The starting design was a 117-residue nanobody set against helices and loops of its target, a bacterial two-component system response regulator.

Starting design: QLQLVESGGGLVQAGGSMRLSCAASGFSLIGSMGWHRQAPGKQRELVAKITDDSTYLDDSVKGRFTISRDNTKNTVYLQMNSLKVEDTAVYYCAALLLLSGEASAYWGQGTQVTVSS

Target: MATILIADDSATSRKAISSVLEPLGHRILHADDGRDAWDKIQSLKPDLVILDILMPQMGGFEISRQMKNTASLAHIGIIILTSLKEQTNKYWGLRQGADFYLTKPAHPKELLSCVSTLLETVK

Structure prediction before any mutation:
Amino acid sequence: MATILIADDSATSRKAISSVLEPLGHRILHADDGRDAWDKIQSLKPDLVILDILMPQMGGFEISRQMKNTASLAHIGIIILTSLKEQTNKYWGLRQGADFYLTKPAHPKELLSCVSTLLETVK
Amino acid sequence: QLQLVESGGGLVQAGGSMRLSCAASGFSLIGSMGWHRQAPGKQRELVAKITDDSTYLDDSVKGRFTISRDNTKNTVYLQMNSLKVEDTAVYYCAALLLLSGEASAYWGQGTQVTVSS
């Protein structure tokens, strides 16, 4: 059992993502803006985070970069899941240390595949 | 065909140095690459990870190991210095890929590192 943080300022999105992940039986935590996400990442140290890019306070790119620049957090898996669709944003997200970059709406099979694969490699 | 091939393992005295290489074929290295190790009777554990500019090193190897990438050779390296007997393990490289909506971790065959006292 792992701990997964879902960071997105949309409650509808957080609920949809949680529903896709429910069959995996992991502990799901929520954050509703970038500051809340960053605080929870530092204090709770989840195994994996699913980040939207466009959030109040801190954006997902900044959070991803900060995680990778913080030694005690740099092992944590990062999936970006966002409505930003362009290839340039995907490249930038990966350069900020994200392990996977997905666009909304998340296809359930794709998201489950990314989560399962990443959790096998983060410890 | 997609594959990762490790090389550079072998026998080394404690205090010595060794460099492992992981060459990718069939795909370009853009995302996360890592080195894992499995000592006899233990679970496989993450040793080092590199994603573009950012690196992670496990506390047990910090200050002794360095991970790097050469994109022109499509290769990731693990430089191991000040080796200890407890570093003895099979070392595997891994790459995370998302292809056609399916994520996979591609693993190399492993290379044995044996550190003698």
């Amino acid at each position: 059992m792992a701990t997964i943080l879902i960071a997105d300022d949309s409650a509808t999105s957080r609920k949809a993502i949680s529903s896709v992940l429910e069959p995996l039986g992991h502990r799901i935590l929520h954050a509703d803006d970038g500051r809340d996400a960053w605080d929870k990442i530092q204090s709770l140290k989840p195994d994996l985070v699913i980040l939207d890019i466009l959030m109040p306070q801190m954006g997902g790119f900044e959070i991803s970069r900060q995680m990778k620049n913080t030694a005690s957090l740099a092992h944590i898996g990062i999936i970006i899941l966002t409505s930003l669709k362009e290839q340039t944003n995907k490249y930038w997200g990966l350069r900020q240390g994200a392990d996977f970059y997905l666009t909304k709406p998340a296809h359930p099979k794709e998201l489950l595949s990314c989560v399962s694969t990443l959790l096998e490699t983060v410890k | 065909q997609l594959q990762l091939v490790e090389s550079g393992g072998g026998l080394v005295q404690a205090g010595g140095s060794m460099r492992l290489s992981c060459a990718a074929s069939g795909f370009s290295l853009i995302g996360s690459m890592g080195w894992h190790r499995q000592a006899p009777g233990k679970q496989r554990e993450l040793v080092a990870k590199i994603t573009d500019d950012s690196t992670y090193l496990d506390d047990s190897v910090k200050g002794r190991f360095t991970i790097s990438r050469d994109n022109t050779k499509n290769t990731v390296y693990l430089q191991m210095n000040s080796l200890k007997v407890e570093d003895t393990a099979v070392y595997y490289c891994a790459a995370l890929l998302l292809l056609s909506g399916e994520a996979s971790a591609y693993w190399g065959q492993g290379t044995q590192v044996t550190v003698s006292s």

All structures and outcomes here were computed, and none was checked by experiment. Numbering runs sequentially along each chain, not by an antibody scheme, and all mutations were in the nanobody.

The nanobody's CDR3 supplied a hydrophobic patch, with L96, L98 and A103 gathered around target F100 and the A103 backbone hydrogen-bonded to target S113 and T117. Nearby, target D99 took a hydrogen bond from S32 in CDR1 and a salt bridge from K49 in CDR2. Also in CDR2, D52 and D53 paired with target R95, and Y56 rested on target A74 and H75. Framework residues H36 and W107 met target T121. Each mutant was built on and compared with the best design so far, called the template.

## Mutant 1: Y56→I and L97→H

Y56 lay against target A74 and H75, while L97 only grazed target F100. It seemed from the prediction that this mutant bound less strongly than the template. It could not be placed reliably on the target, so its contacts offered no explanation.

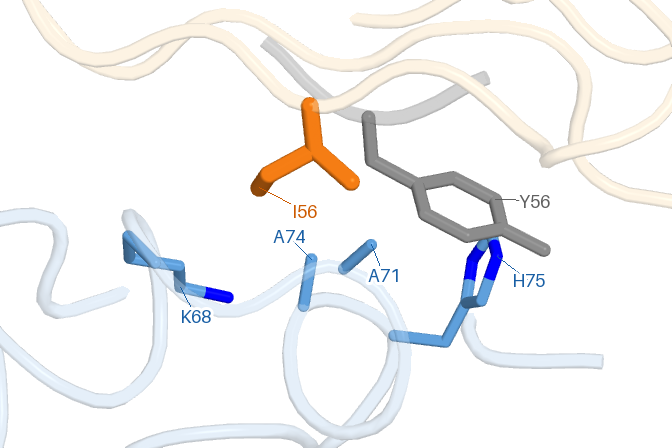
Y56→I near target K68, A71, A74 and H75, with the old side chain gray, the new one orange and target residues blue. The close-ups each come from a single predicted structure, whose polar contacts are dashed; some don't hold up in repeat predictions, and the text doesn't count them.

## Mutant 2: L57→H and S104→K

L57 had no lasting contact with the target, and S104 just brushed target T117. The prediction for the pair: a better binder, which became the template. H57 and K104 were no more engaged than their predecessors, although nanobody H36 now packed against target T121. The benefit may have been indirect and could not be assigned to either mutation.

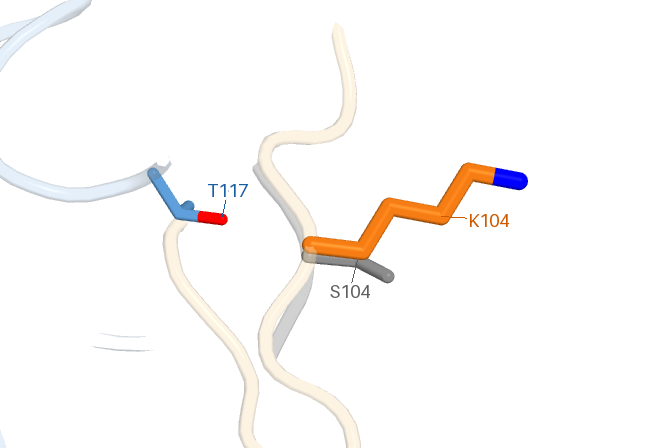
S104→K beside target T117.

## Mutant 3: S32→H and A105→L

S32 hydrogen-bonded to target D99, and A105 lightly touched target T117, E120 and T121. This mutant was one to drop, predicted to bind far worse. Its placement was uncertain. Both mutations enlarged small residues close to the target, so crowding was a plausible cause.

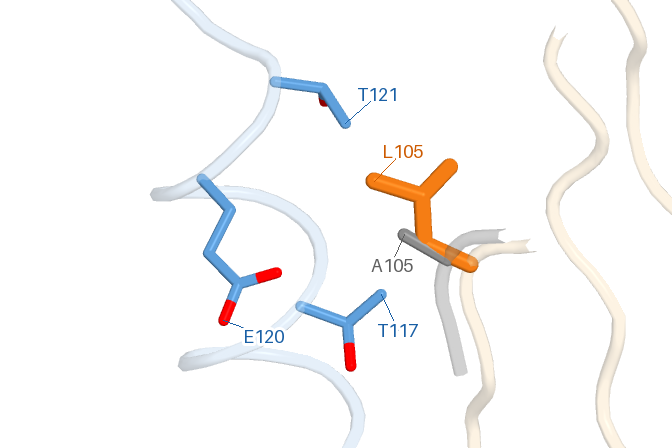
A105→L beside target T117, E120 and T121.

## Mutant 4: S32→D and T55→A

The serine bonded to target D99 was replaced along with T55, which skimmed target A74. The mutant looked like a large step backward in predicted binding. No dependable arrangement emerged, but aspartate at position 32 would put one negative charge beside another on target D99, and repulsion may have contributed.

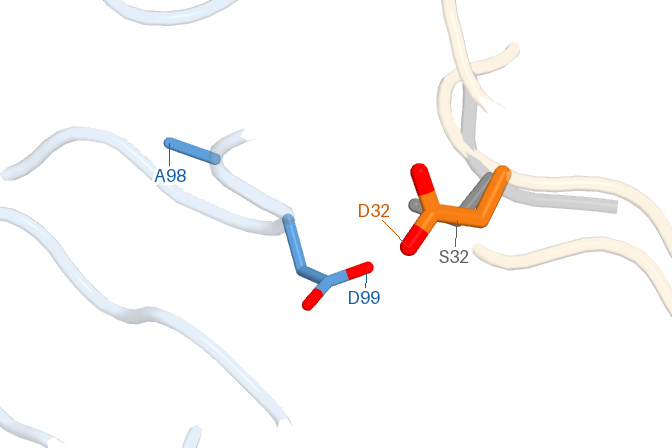
S32→D near target A98 and D99, with the mutant laid onto the template's pose.

## Mutant 5: L96→E and L97→Y

In this template, L96 sat against target L118 and T121, and L97 grazed target F100. Carrying both mutations, the nanobody was predicted to bind far worse than the template. The complex was too uncertain to read. Glutamate in a largely hydrophobic site was a reasonable suspect, since removing water from a charge is costly.

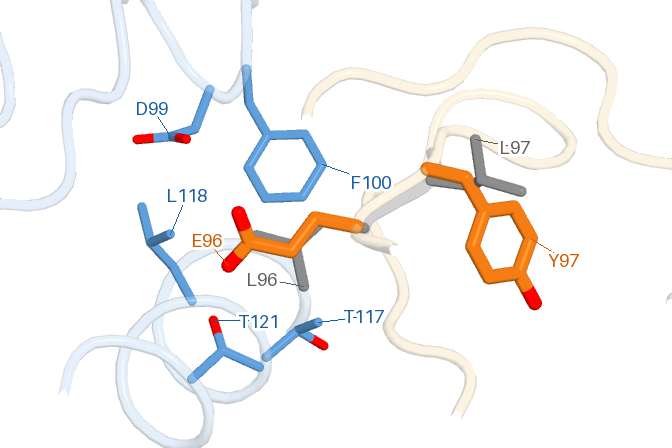
L96→E and L97→Y near target F100, L118 and T121, with the mutant laid onto the template's pose.

## Mutant 6: L96→V and L98→K

L96 contacted target L118 and T121, and L98 contacted target F100 and C114. The pair was a non-event for predicted binding, and the template stayed. V96 met target F100, T117 and T121. K98 kept the leucine's partners, reached target L102 and formed a salt bridge with target E110. Lysine can pack with its hydrocarbon stem while its tip pairs with an acid, which may explain the tolerance. Elsewhere, nanobody K49 gained a hydrogen bond to the backbone of target H75, while nanobody D52 lost its packing against target R95.

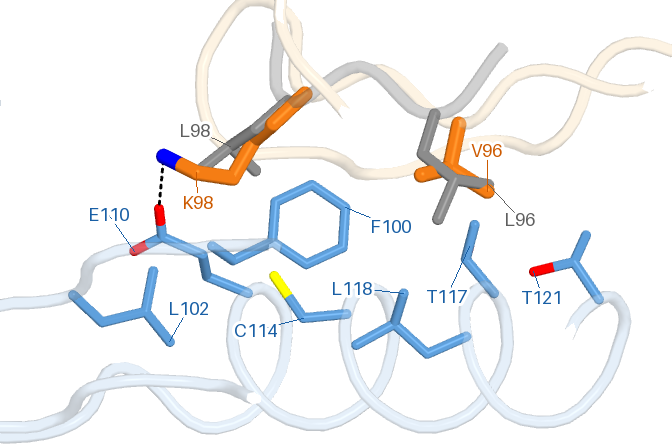
L96→V and L98→K among target F100, L102, E110, C114 and T121.

## Mutant 7: K49→Y and Y56→T

K49 formed a salt bridge with target D99, close to the like charge of target K68, and Y56 covered target A74 and H75. The mutant appeared, as modelled, to bind far less strongly than the template. Its contacts could not be trusted, but tyrosine cannot make that salt bridge, a loss that may have outweighed any relief from repulsion.

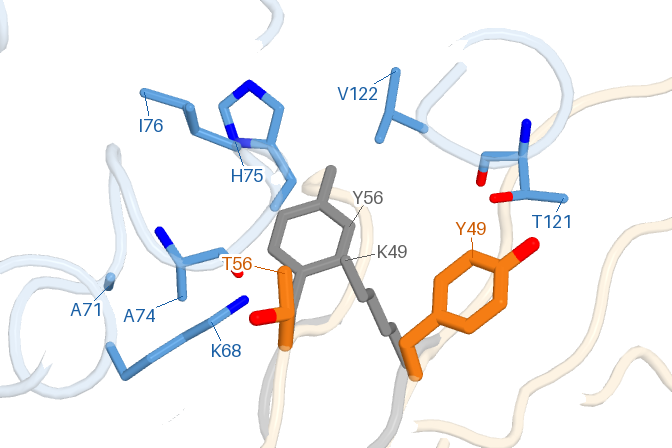
K49→Y and Y56→T near target K68, A74 and H75, with the mutant laid onto the template's pose.

## Mutant 8: T51→E and D52→V

T51 rested on target G97, and D52 on target R95. The computed result: a far worse binder. No convincing placement was found. Glutamate may have been too long or too acidic for a spot near target D99, though the valine's effect could not be separated.

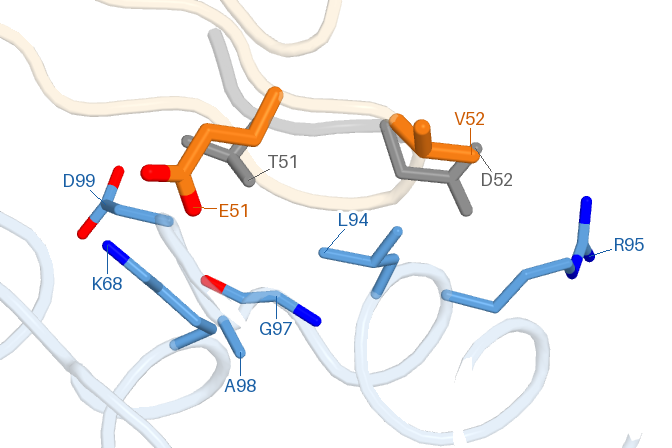
T51→E and D52→V near target R95, G97 and D99, with the mutant laid onto the template's pose.

## Mutant 9: D53→G and E102→I

Both acids were peripheral in this template, D53 brushing target R95 and E102 brushing target S113. The mutant was dropped, as it was predicted to bind worse. G53 lightly touched target L94 and R95, and I102 still only skimmed target S113, so the contacts did not explain the decline.

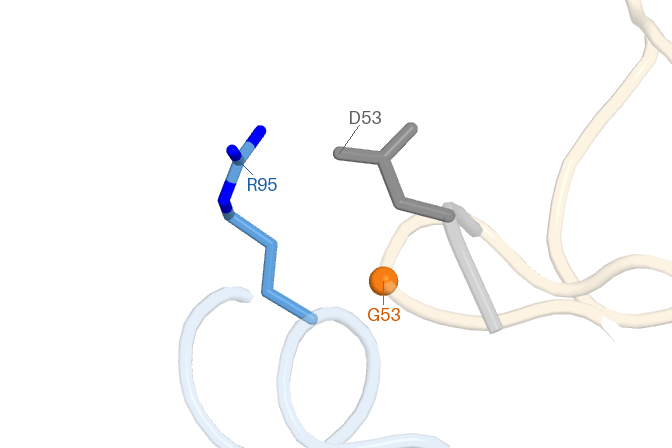
D53→G beside target R95.

## Mutant 10: M33→V

M33, in CDR1, made no persistent contact with the target. This mutant looked like an improvement in predicted binding and became the template. V33 did not engage the target either, but nanobody L98 gained packing against target E110. The smaller, branched side chain may have changed how the binding loops were supported.

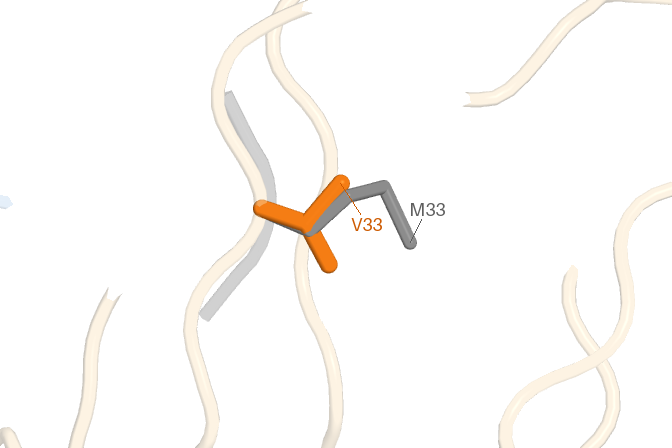
M33→V, with no target residue close enough to be drawn.

## Mutant 11: D52→Y and Y56→M

D52 leaned on target R95, and Y56 on target A74 and H75. With these mutations, the nanobody was predicted to bind better than the template, and both were carried forward. The new residues kept the same partners. An aromatic ring offers arginine a broad face, and methionine adapts readily to a surface, so either might have improved the fit.

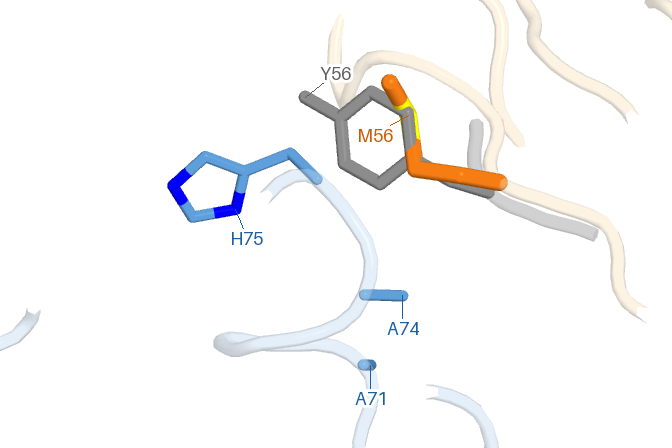
Y56→M near target A71, A74 and H75.

## Mutant 12: L97→W

L97 made only glancing contact with target F100. The mutation amounted to a loss for predicted binding. W97 engaged that residue no better, and nanobody L46, in the framework, lost the contact it had with target V122 in the template. The bulky ring may have disturbed the fit without adding useful surface.

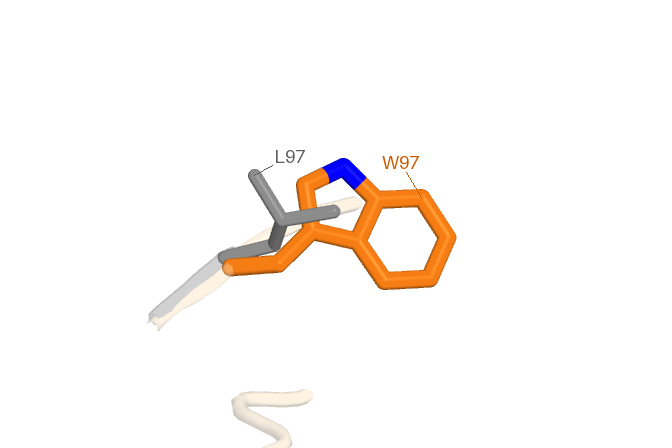
L97→W, with no target residue near enough to appear.

## Mutant 13: L96→Y

L96 now nestled against target F100 and T121. It seemed that this mutant bound far less strongly than the template in the prediction. Y96 kept target T121 but lost target F100. Nanobody L46 also came away from target V122 and K123, and nanobody A103 stopped packing against target T117. Tyrosine was probably too large for a site that had accepted leucine and valine.

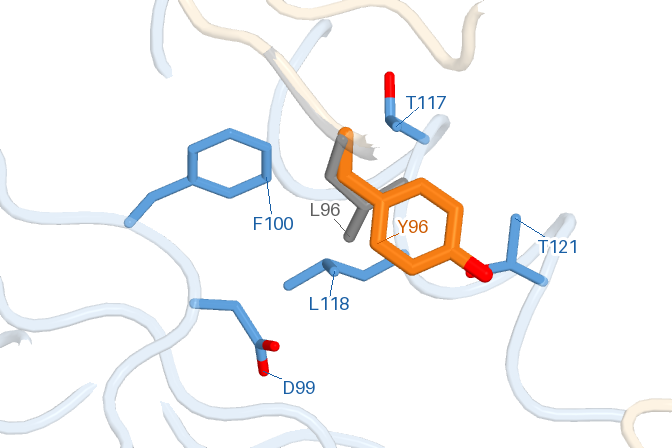
L96→Y among target D99, F100, T117, L118 and T121.

## Mutant 14: K49→Y and Y52→I

K49 paired with target D99, and Y52 lay against target R95. The prediction: a far worse binder. Its position on the target was unresolved. Both mutants containing K49→Y fared very poorly, which suggested that the salt bridge mattered, although each carried a second mutation.

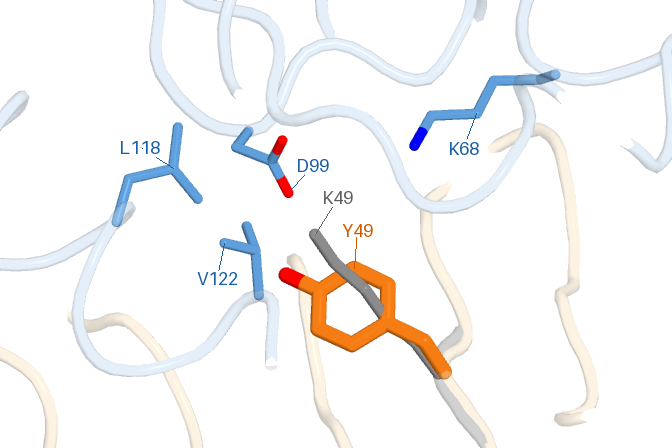
K49→Y near target K68 and D99, with the mutant laid onto the template's pose.

## Mutant 15: S32→Y and T55→R

S32 held its hydrogen bond to target D99, while T55 had no stable contact in this template. The mutant was one to discard, with far worse predicted binding. Y32 traded the hydrogen bond for packing against target D99, L118, T121 and V122, and R55 remained unengaged. Nanobody T51 left target G97 and bonded to target D99, while nanobody L46 lost its packing against target K123. The ring apparently rearranged the interface, a reminder that added contacts need not mean a better fit.

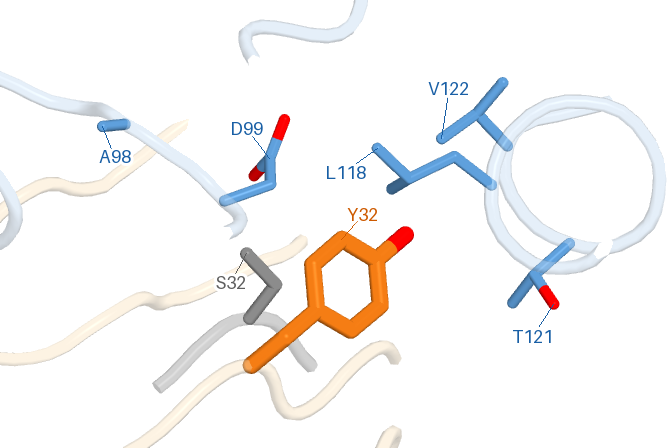
S32→Y among target A98, D99, L118, T121 and V122.

## Mutant 16: S32→T and Y52→G

S32 was bonded to target D99, and Y52 covered target R95. In the prediction, this mutant looked like a step backward. T32 kept the hydrogen bond, but G52 hardly reached target L94 and R95. Nanobody K49 also lost its salt bridge, and nanobody M56 its contact with target A74. Removing the ring was a likely cost, though threonine's extra methyl group may have contributed.

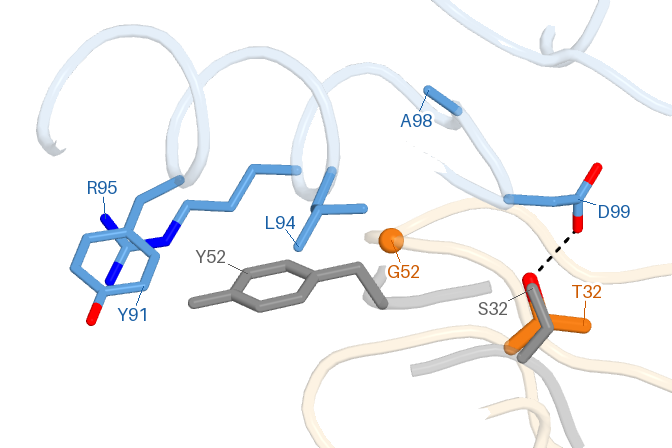
S32→T and Y52→G near target Y91, L94, R95, A98 and D99.

## Mutant 17: L97→I

L97 sat at the fringe of target F100. Carrying isoleucine, the nanobody was expected to bind about as well as the template, which was retained. I97 made the same faint contact, and a hydrophobic residue of equal size probably disturbed little.

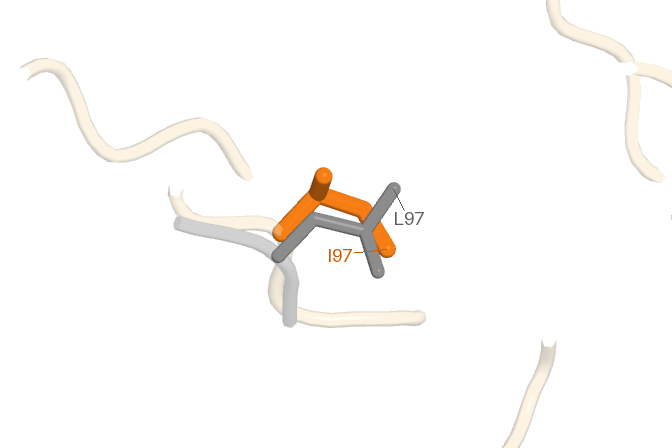
L97→I, with no target residue within drawing range.

## Mutant 18: Y52→D

This mutation restored the starting residue where Y52 rested on target R95. It was a loss for predicted binding and was not kept. D52 both packed against the arginine and formed a salt bridge with it, and nanobody W107 gained a hydrogen bond to target E120. The single mutation showed that tyrosine was nevertheless preferred, perhaps because a ring can lie against arginine without the cost of stripping water from an acid.

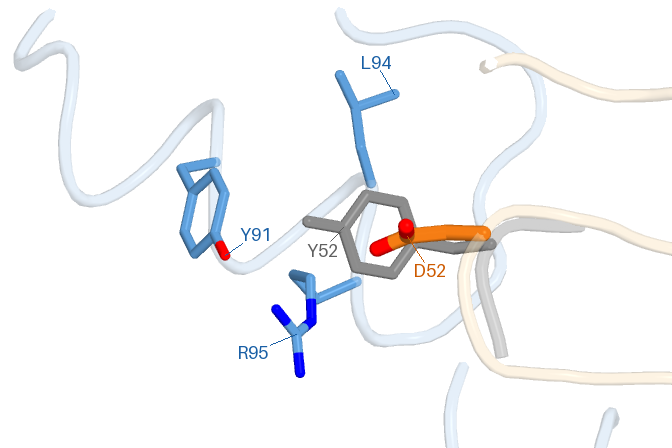
Y52→D near target Y91, L94 and R95.

## The resulting design and its target

The best design overall was mutant 11, carrying M33→V, D52→Y, Y56→M, L57→H and S104→K. It was predicted to bind far better than the start, with moderate confidence in its modelled interface.

Final design: QLQLVESGGGLVQAGGSMRLSCAASGFSLIGSVGWHRQAPGKQRELVAKITYDSTMHDDSVKGRFTISRDNTKNTVYLQMNSLKVEDTAVYYCAALLLLSGEAKAYWGQGTQVTVSS

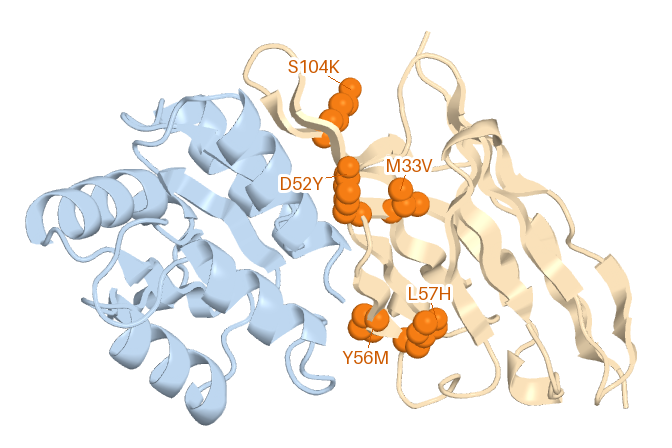
The whole final complex, with the target pale blue, the nanobody pale orange and side chains that differ from the start as orange spheres.

The predictions favored a closely fitted hydrophobic patch around target F100, made by nanobody L96, L98 and A103, with the A103 backbone bonded to target S113 and T117. Position 96 suited a modest aliphatic side chain, and valine there was tolerated together with lysine at 98. At target D99, they favored a small hydrogen-bond donor at nanobody position 32 and a positive charge at 49, although both were varied only in double mutants.

Around this core, the favored nanobody had tyrosine at 52 against target R95, threonine at 51 against target G97, and methionine at 56, never tested alone, against target A74 and H75. Its framework also took part, with H36 on target T121 and L46 on target V122 and K123. Valine was preferred to methionine at nanobody position 33 despite making no steady contact.

The predictions argued against large aromatic rings at nanobody positions 96 and 97 and against giving up the ring at 52. Less directly, through paired mutations, they disfavored bulk at 32, acids at 32, 51 or 96, and removal of the lysine that paired with target D99.